A leucine at the end of a helix lay in the middle of the binding site on the target, a HigA-family addiction module antidote protein from Alphaproteobacteria. The binder was a nanobody, numbered here sequentially rather than by an antibody scheme. All structures and outcomes were predicted, not measured, and real binding may differ.

Target sequence: MVKLDPVHPGEILKEEFLIPLELSARRFAEIVNVPANRITRLINGDVSVTADTAYRLSRALGTTPDFWLNLQNKYDLHIVEDNGDYDDIVPIAAA

Starting nanobody: QVQLQESGGGLVQAGGSLRLSCAASGNTSGINVMGWYRQAPGKEREFVAGILRSGYPYYADSVKGRFTISRDNAKNTVYLQMNSLKPEDTAVYYCAVMSFSDSSYPSNRFYWGQGTQVTVSS

Predicted starting complex, target first:
């Protein structure tokens, strides 16, 4: 009954981790050893979570790397379903 | 579910010290960040200090240099050493933890203790 829309992983980082923890993007960038703009671009939804980013987030926040990569996969699939046109691809028939 | 047990509050003279403790119990395997907040009468609850599972501490500007947060991951316990206390530090201090679960959305829960009173007299 409840619908869960995928959101950008950066929004999850910001809203569910950084804001409740009172961690600024600058402070968090220091924790994960990256430039501050890498974190600000991520939380603004301007860049994707890479494997390197997922690893760094997991070490700092006690998640798994897969948590972040799965969020990115769900987001990417939602975007292509909303914007893409794949109806002309025909399934290979099952035997 | 996480349950929090705070201790160490009390009355102290300005310039004195107190040490707060908070032990977490229940489903503690997902706890990633532990910390302290405080609320003075008539004011909003404010952040004091937090500490990541790695042991990385961070502080509000108003307490930096006077307060030290630490944690014992084996005991799921967070401590706040408060030195050079001032009357403006008078508040109810709340322990807080964030627990992570990768199987649900929202993926984290924020749990609060019932608070412990700290009173700093001049």
């Amino acid at each position: 009954m409840v619908k869960l829309d995928p959101v950008h992983p950066g929004e999850i980082l910001k809203e569910e981790f950084l804001i409740p923890l009172e961690l600024s993007a600058r402070r968090f960038a220091e924790i994960v050893n990256v430039p501050a703009n890498r974190i600000t671009r991520l939380i603004n939804g301007d860049v994707s979570v890479t494997a390197d980013t997922a690893y760094r987030l997991s070490r700092a926040l006690g998640t798994t790397p897969d948590f972040w990569l799965n969020l990115q996969n769900k987001y990417d699939l939602h975007i292509v379903e909303d914007n893409g046109d794949y109806d002309d691809i025909v399934p290979i028939a099952a035997a | 579910q996480v349950q929090l047990q705070e201790s160490g509050g009390g009355l102290v003279q300005a310039g004195g010290s107190l040490r707060l403790s908070c032990a977490a119990s229940g489903n503690t395997s997902g706890i990633n960040v532990m910390g302290w907040y405080r609320q003075a009468p008539g004011k909003e609850r404010e952040f004091v200090a937090g500490i990541l599972r790695s042991g990385y501490p961070y502080y509000a500007d108003s307490v930096k240099g006077r307060f030290t947060i630490s944690r014992d991951n084996a005991k799921n316990t967070v401590y706040l050493q408060m030195n050079s206390l001032k009357p403006e530090d008078t508040a109810v201090y709340y322990c807080a933890v964030m627990s992570f679960s990768d199987s649900s959305y929202p993926s984290n829960r924020f749990y609060w203790g019932q608070g412990t009173q700290v009173t700093v007299s001049s």

That leucine, target L21, was surrounded by binder V33, Y58, M98 and F110. On one side, binder L52 and Y56 in CDR2 rested on target I31. On the other, CDR3 placed F100 against target F17, T63 and F67, while binder S107 and N108 hydrogen-bonded to target E16. Each round edited the best nanobody so far, called the parent sequence.

In round 1, there was reason to expect that Y56M+Y58S+F100T made binding much weaker. The edits removed aromatic rings from target R27 and I31, from L21 and L23, and from F17, T63 and F67, respectively. The variant could not be placed reliably, plausibly because so much packing was lost at once.

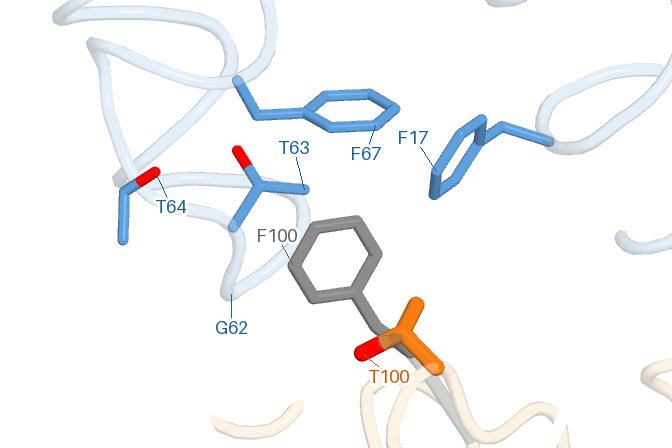
F100T overlaid on the parent pose near target F17, T63 and F67, with the old side chain gray, the new one orange and target residues blue. Each close-up shows one of several predicted models, with close polar atoms joined by dashes; the discussion ignores those that don't recur across predictions.

Following Y56N+P106G in round 2, predicted binding was essentially unaltered, and the parent sequence stayed. N56 kept the contact with target I31 but left R27, which instead hydrogen-bonded to the backbone of binder P57. Position 106 only grazed the target either way. The ring at 56 thus seemed dispensable here.

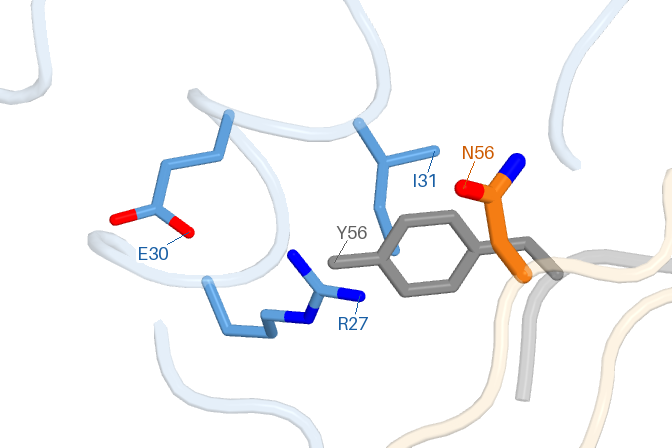
Y56N beside target R27, E30 and I31.

In the presence of Y59F+D102V+P106D in round 3, modelled binding appeared diminished. Binder Y59 had made no stable contact, D102 had only brushed target T64 and F67, and P106 had brushed target E16. An aspartate near E16 might be repelled, but no dependable pose emerged to support this.

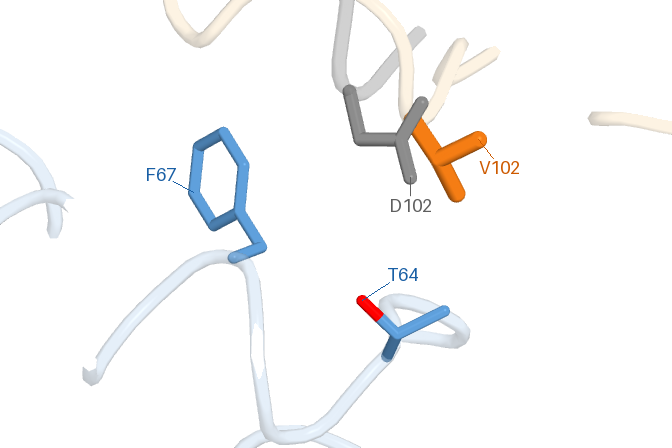
D102V beside target T64 and F67.

With R53H+D102E in round 4, computed binding came out stronger than for the parent sequence, and both edits were kept. H53 in CDR2 settled against target G62, whereas arginine had found no lasting partner. E102 packed against target T64 and F67 and hydrogen-bonded to both the backbone and side chain of T64. Glutamate's extra methylene probably supplied the reach, although neither edit was tested alone.

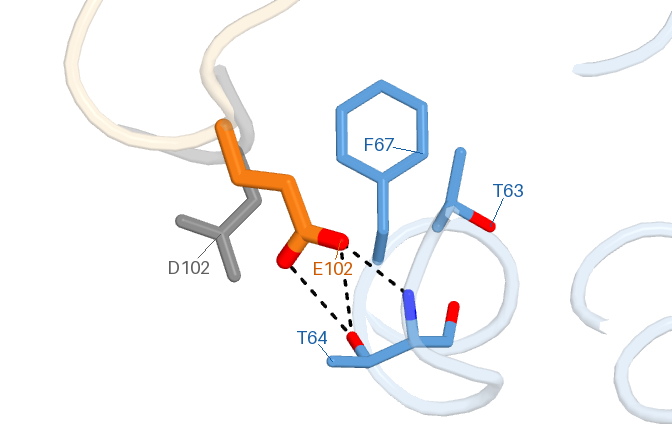
D102E beside target T63, T64 and F67.

In round 5, the N32S+E102M+N108M variant was predicted to bind less favorably than the parent sequence. S32 in CDR1 preserved the hydrogen bond to the target L61 backbone. M102 still touched target T64 and M108 met target F17, but the bonds to T64 and the target E16 backbone disappeared. Nonpolar contact seemed a poor replacement for them.

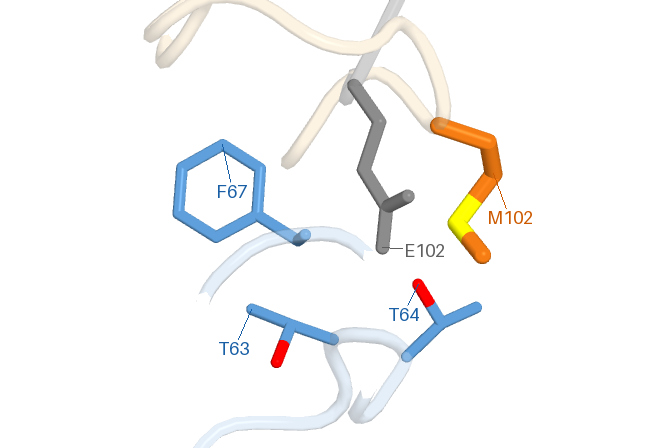
E102M beside target T63, T64 and F67.

In round 6, F100R+S107R+F110Y was expected to make binding much weaker. Binder S107 had skimmed target E16, and F110 had rested on target P20. The variant had no trustworthy pose. One likely cause was the charged arginine replacing a ring that had lain against target F17 and F67.

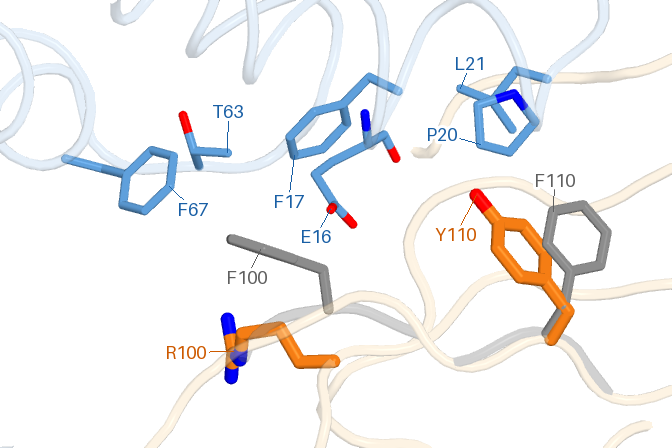
F100R and F110Y overlaid on the parent pose near target F17, P20, L21 and F67.

Following V33F+Y58R in round 7, predicted binding was sharply reduced. Both original side chains had touched target L21, with Y58 also bonding to its backbone. A bulky ring at 33 may have crowded the leucine, and arginine at 58 may have been repelled by target R27, but the complex was too uncertain to tell.

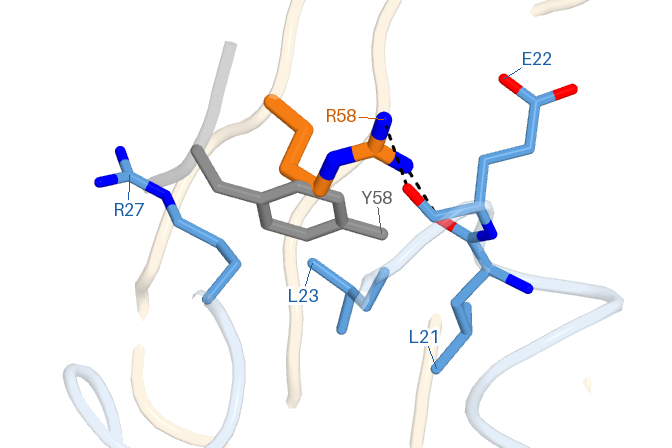
Y58R beside target L21, E22, L23 and R27.

In the presence of H53R+E102Y in round 8, modelled binding appeared greatly diminished, with no reliable placement. The edits replaced the residues that had engaged target G62 and T64. Since the starting design had accommodated R53, suspicion fell more on the tyrosine, which is bulkier than glutamate and lacks its carboxylate.

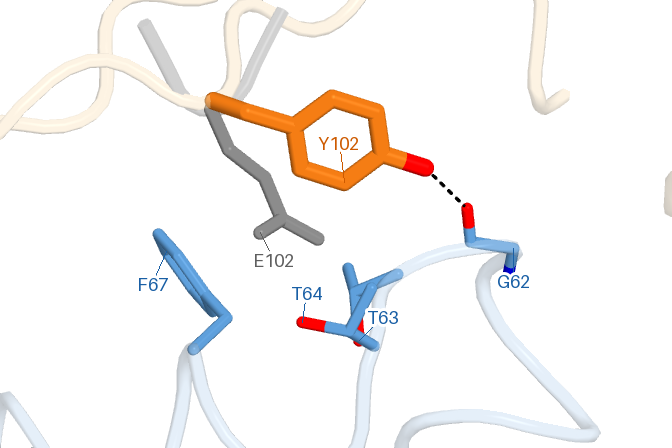
E102Y beside target G62, T63, T64 and F67.

With S54Y+Y58M+N108I in round 9, computed binding came out far weaker than for the parent sequence. No convincing pose was found. The M58 and I108 side chains could not donate their predecessors' hydrogen bonds to the target backbone at L21 and E16, and tyrosine may not have fitted where S54 had skirted target R59 and A60.

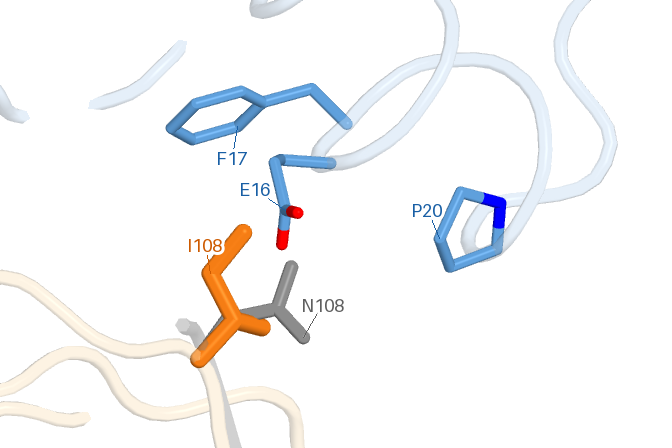
N108I overlaid on the parent pose near target E16, F17 and P20.

In round 10, simulations predicted that the N32Q+S54V+F100H variant would bind far less favorably. The edits lengthened the side chain bonded to the target L61 backbone, added branching near target A60, and put a more polar ring by target F17 and F67. Any of these could have mattered, as the new contacts could not be established.

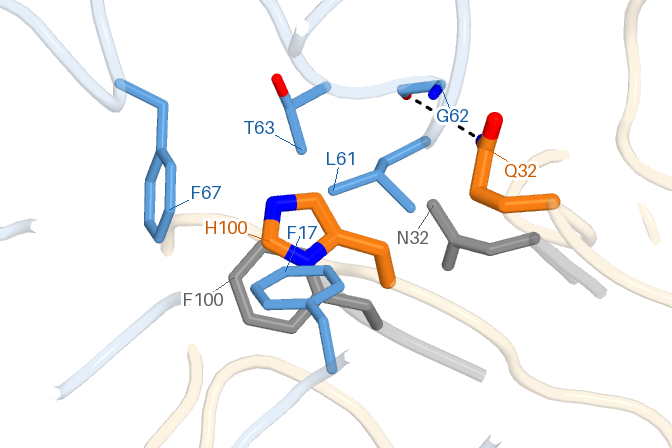
F100H and N32Q beside target F17, L61, T63 and F67.

In round 11, there was reason to expect that F100Y+F110Y made binding weaker. Each ring gained only a hydroxyl. Y110 stayed on target P20, while Y100 retained target T63 and F67 but lost F17, suggesting that this largely nonpolar patch accommodated even a small polar addition poorly.

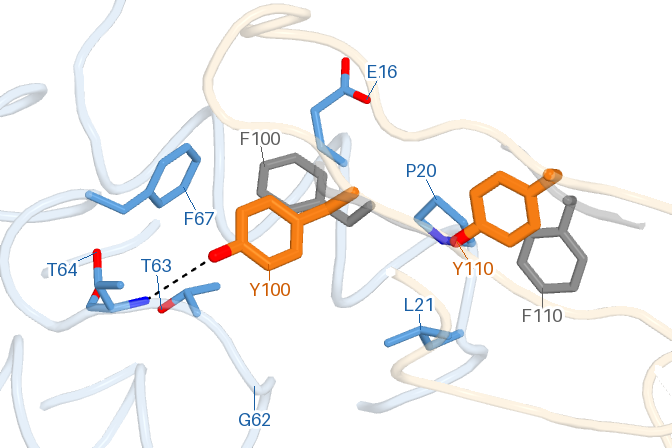
F100Y and F110Y beside target P20, L21, T63 and F67.

Following Y58Q+Y105F in round 12, predicted binding was reduced. Q58 bonded to the backbone of target E22 instead of L21, keeping contact with L23, and both it and binder M98 ceased to pack against L21. Binder F47 moved into contact with that leucine, apparently without compensating. F105 also lost the tyrosine's hold on target I12 and F67.

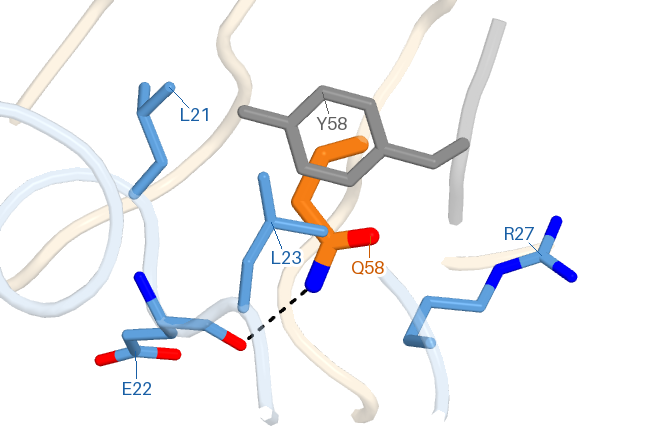
Y58Q beside target L21, E22, L23 and R27.

In the presence of V33A+S54G+Y105W in round 13, modelled binding appeared greatly enhanced, and this variant became the parent sequence. A33 still touched target L21, G54 remained at the edge of target R59 and A60, and W105 lay against target K3 rather than I12 and F67. Binder L52 newly reached target L23, and binder Y56 reached target A60. The smaller residues may have let CDR2 sit closer, though the three contributions could not be separated.

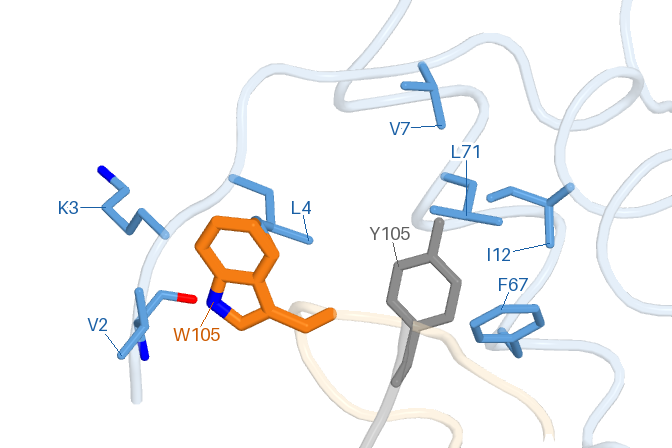
Y105W with target K3, L4, I12 and F67.

With G54A+F100R in round 14, computed binding came out far weaker than for the parent sequence. A54 remained marginal, but R100 kept only target F67, giving up E16 and F17. Binder E102 also lost its hydrogen bonds to target T64, and binder Y56 left target A60. Arginine probably unsettled CDR3, while the added methyl may have shifted CDR2.

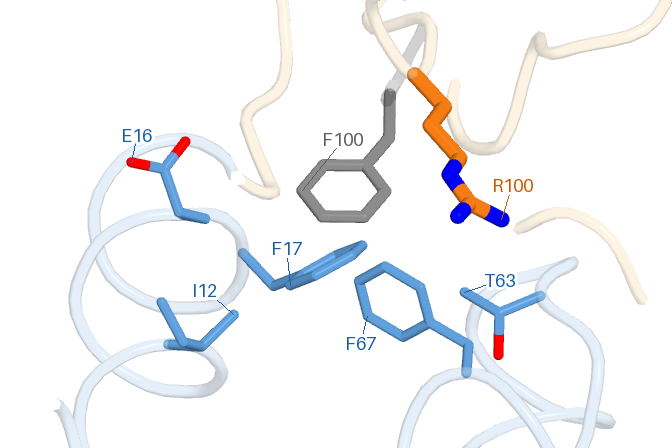
F100R beside target I12, E16, F17, T63 and F67.

In round 15, the S104E+N108S variant was predicted to bind more favorably and became the parent sequence. Position 104 had no lasting contact before or after. S108 preserved asparagine's hydrogen bonds with target E16 and now packed against it too, while binder F100 gained target I12 and binder F110 gained target L21. The shorter polar side chain may have drawn CDR3 closer, although an indirect effect of E104 remained possible.

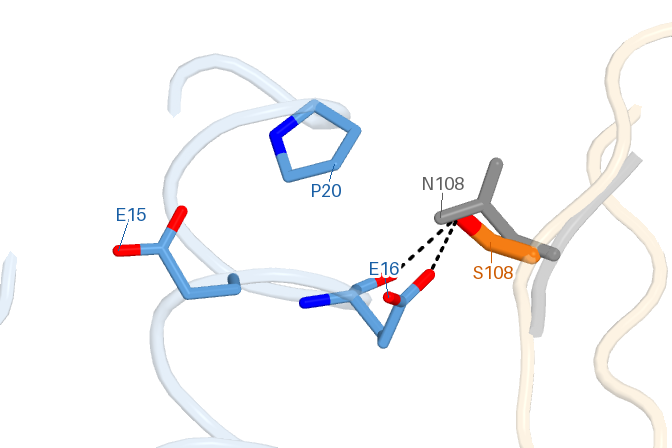
N108S beside target E15, E16 and P20.

In round 16, G30S+S99R+W105S was expected to make binding neither stronger nor weaker, and was not adopted. None of these positions held a stable contact in either design. That now included W105, which suggested that its earlier contact with target K3 was not essential.

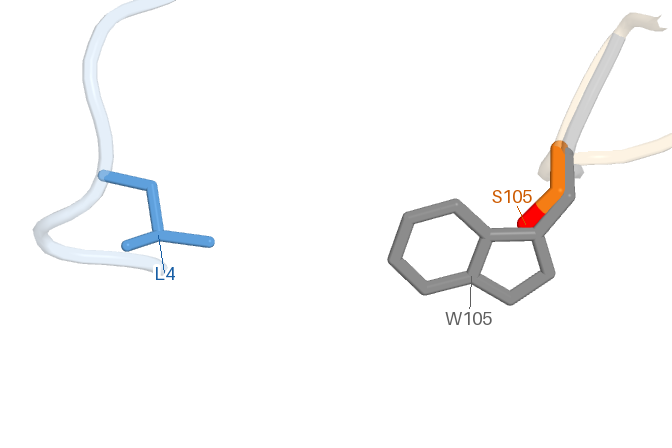
W105S with target L4.

Following S99R+P106Y in round 17, predicted binding was about unaltered, so the parent sequence stayed. Position 99 again had no steady partner. Y106 retained proline's contacts with target I12 and F67, reached L71 and hydrogen-bonded to K74, while binder F100 lost target T63. The contacts did not clearly explain why these additions brought no gain.

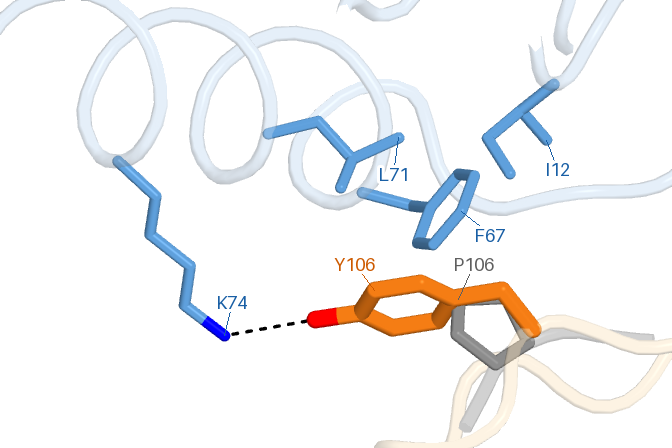
P106Y beside target I12, F67, L71 and K74.

The best design was that of round 15, carrying V33A+R53H+S54G+D102E+S104E+Y105W+N108S. It had a confidently modelled interface and was predicted to bind far better than the starting nanobody.

Final sequence: QVQLQESGGGLVQAGGSLRLSCAASGNTSGINAMGWYRQAPGKEREFVAGILHGGYPYYADSVKGRFTISRDNAKNTVYLQMNSLKPEDTAVYYCAVMSFSESEWPSSRFYWGQGTQVTVSS

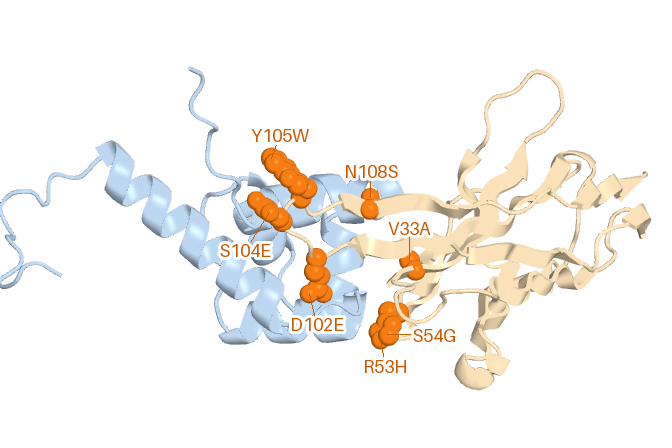
The whole final complex, with the target pale blue, the binder pale orange and side chains that differ from the start as orange spheres.

Overall, the predictions favored a nonpolar core edged by hydrogen bonds, often to the target backbone. The core used phenylalanine at binder position 100, against target I12, F17 and F67, and tyrosine at 58, covering target L21 and L23 while bonding to the L21 backbone. Binder L52, M98 and F110 completed the packing. At the edges, the favored designs had glutamate at 102 to reach target T64, a small polar residue at 108 for target E16, histidine at 53 against target G62, and small residues at 33 and 54.

The predictions disfavored every variant that replaced binder F100 or Y58, put a nonpolar or aromatic residue at 102 or a nonpolar one at 108, or added bulk at 33 or 54, although these edits always came with others. Binder positions 30, 56, 99, 105 and 106 tolerated some substitutions, and extra contacts at the rim did not necessarily improve predicted binding.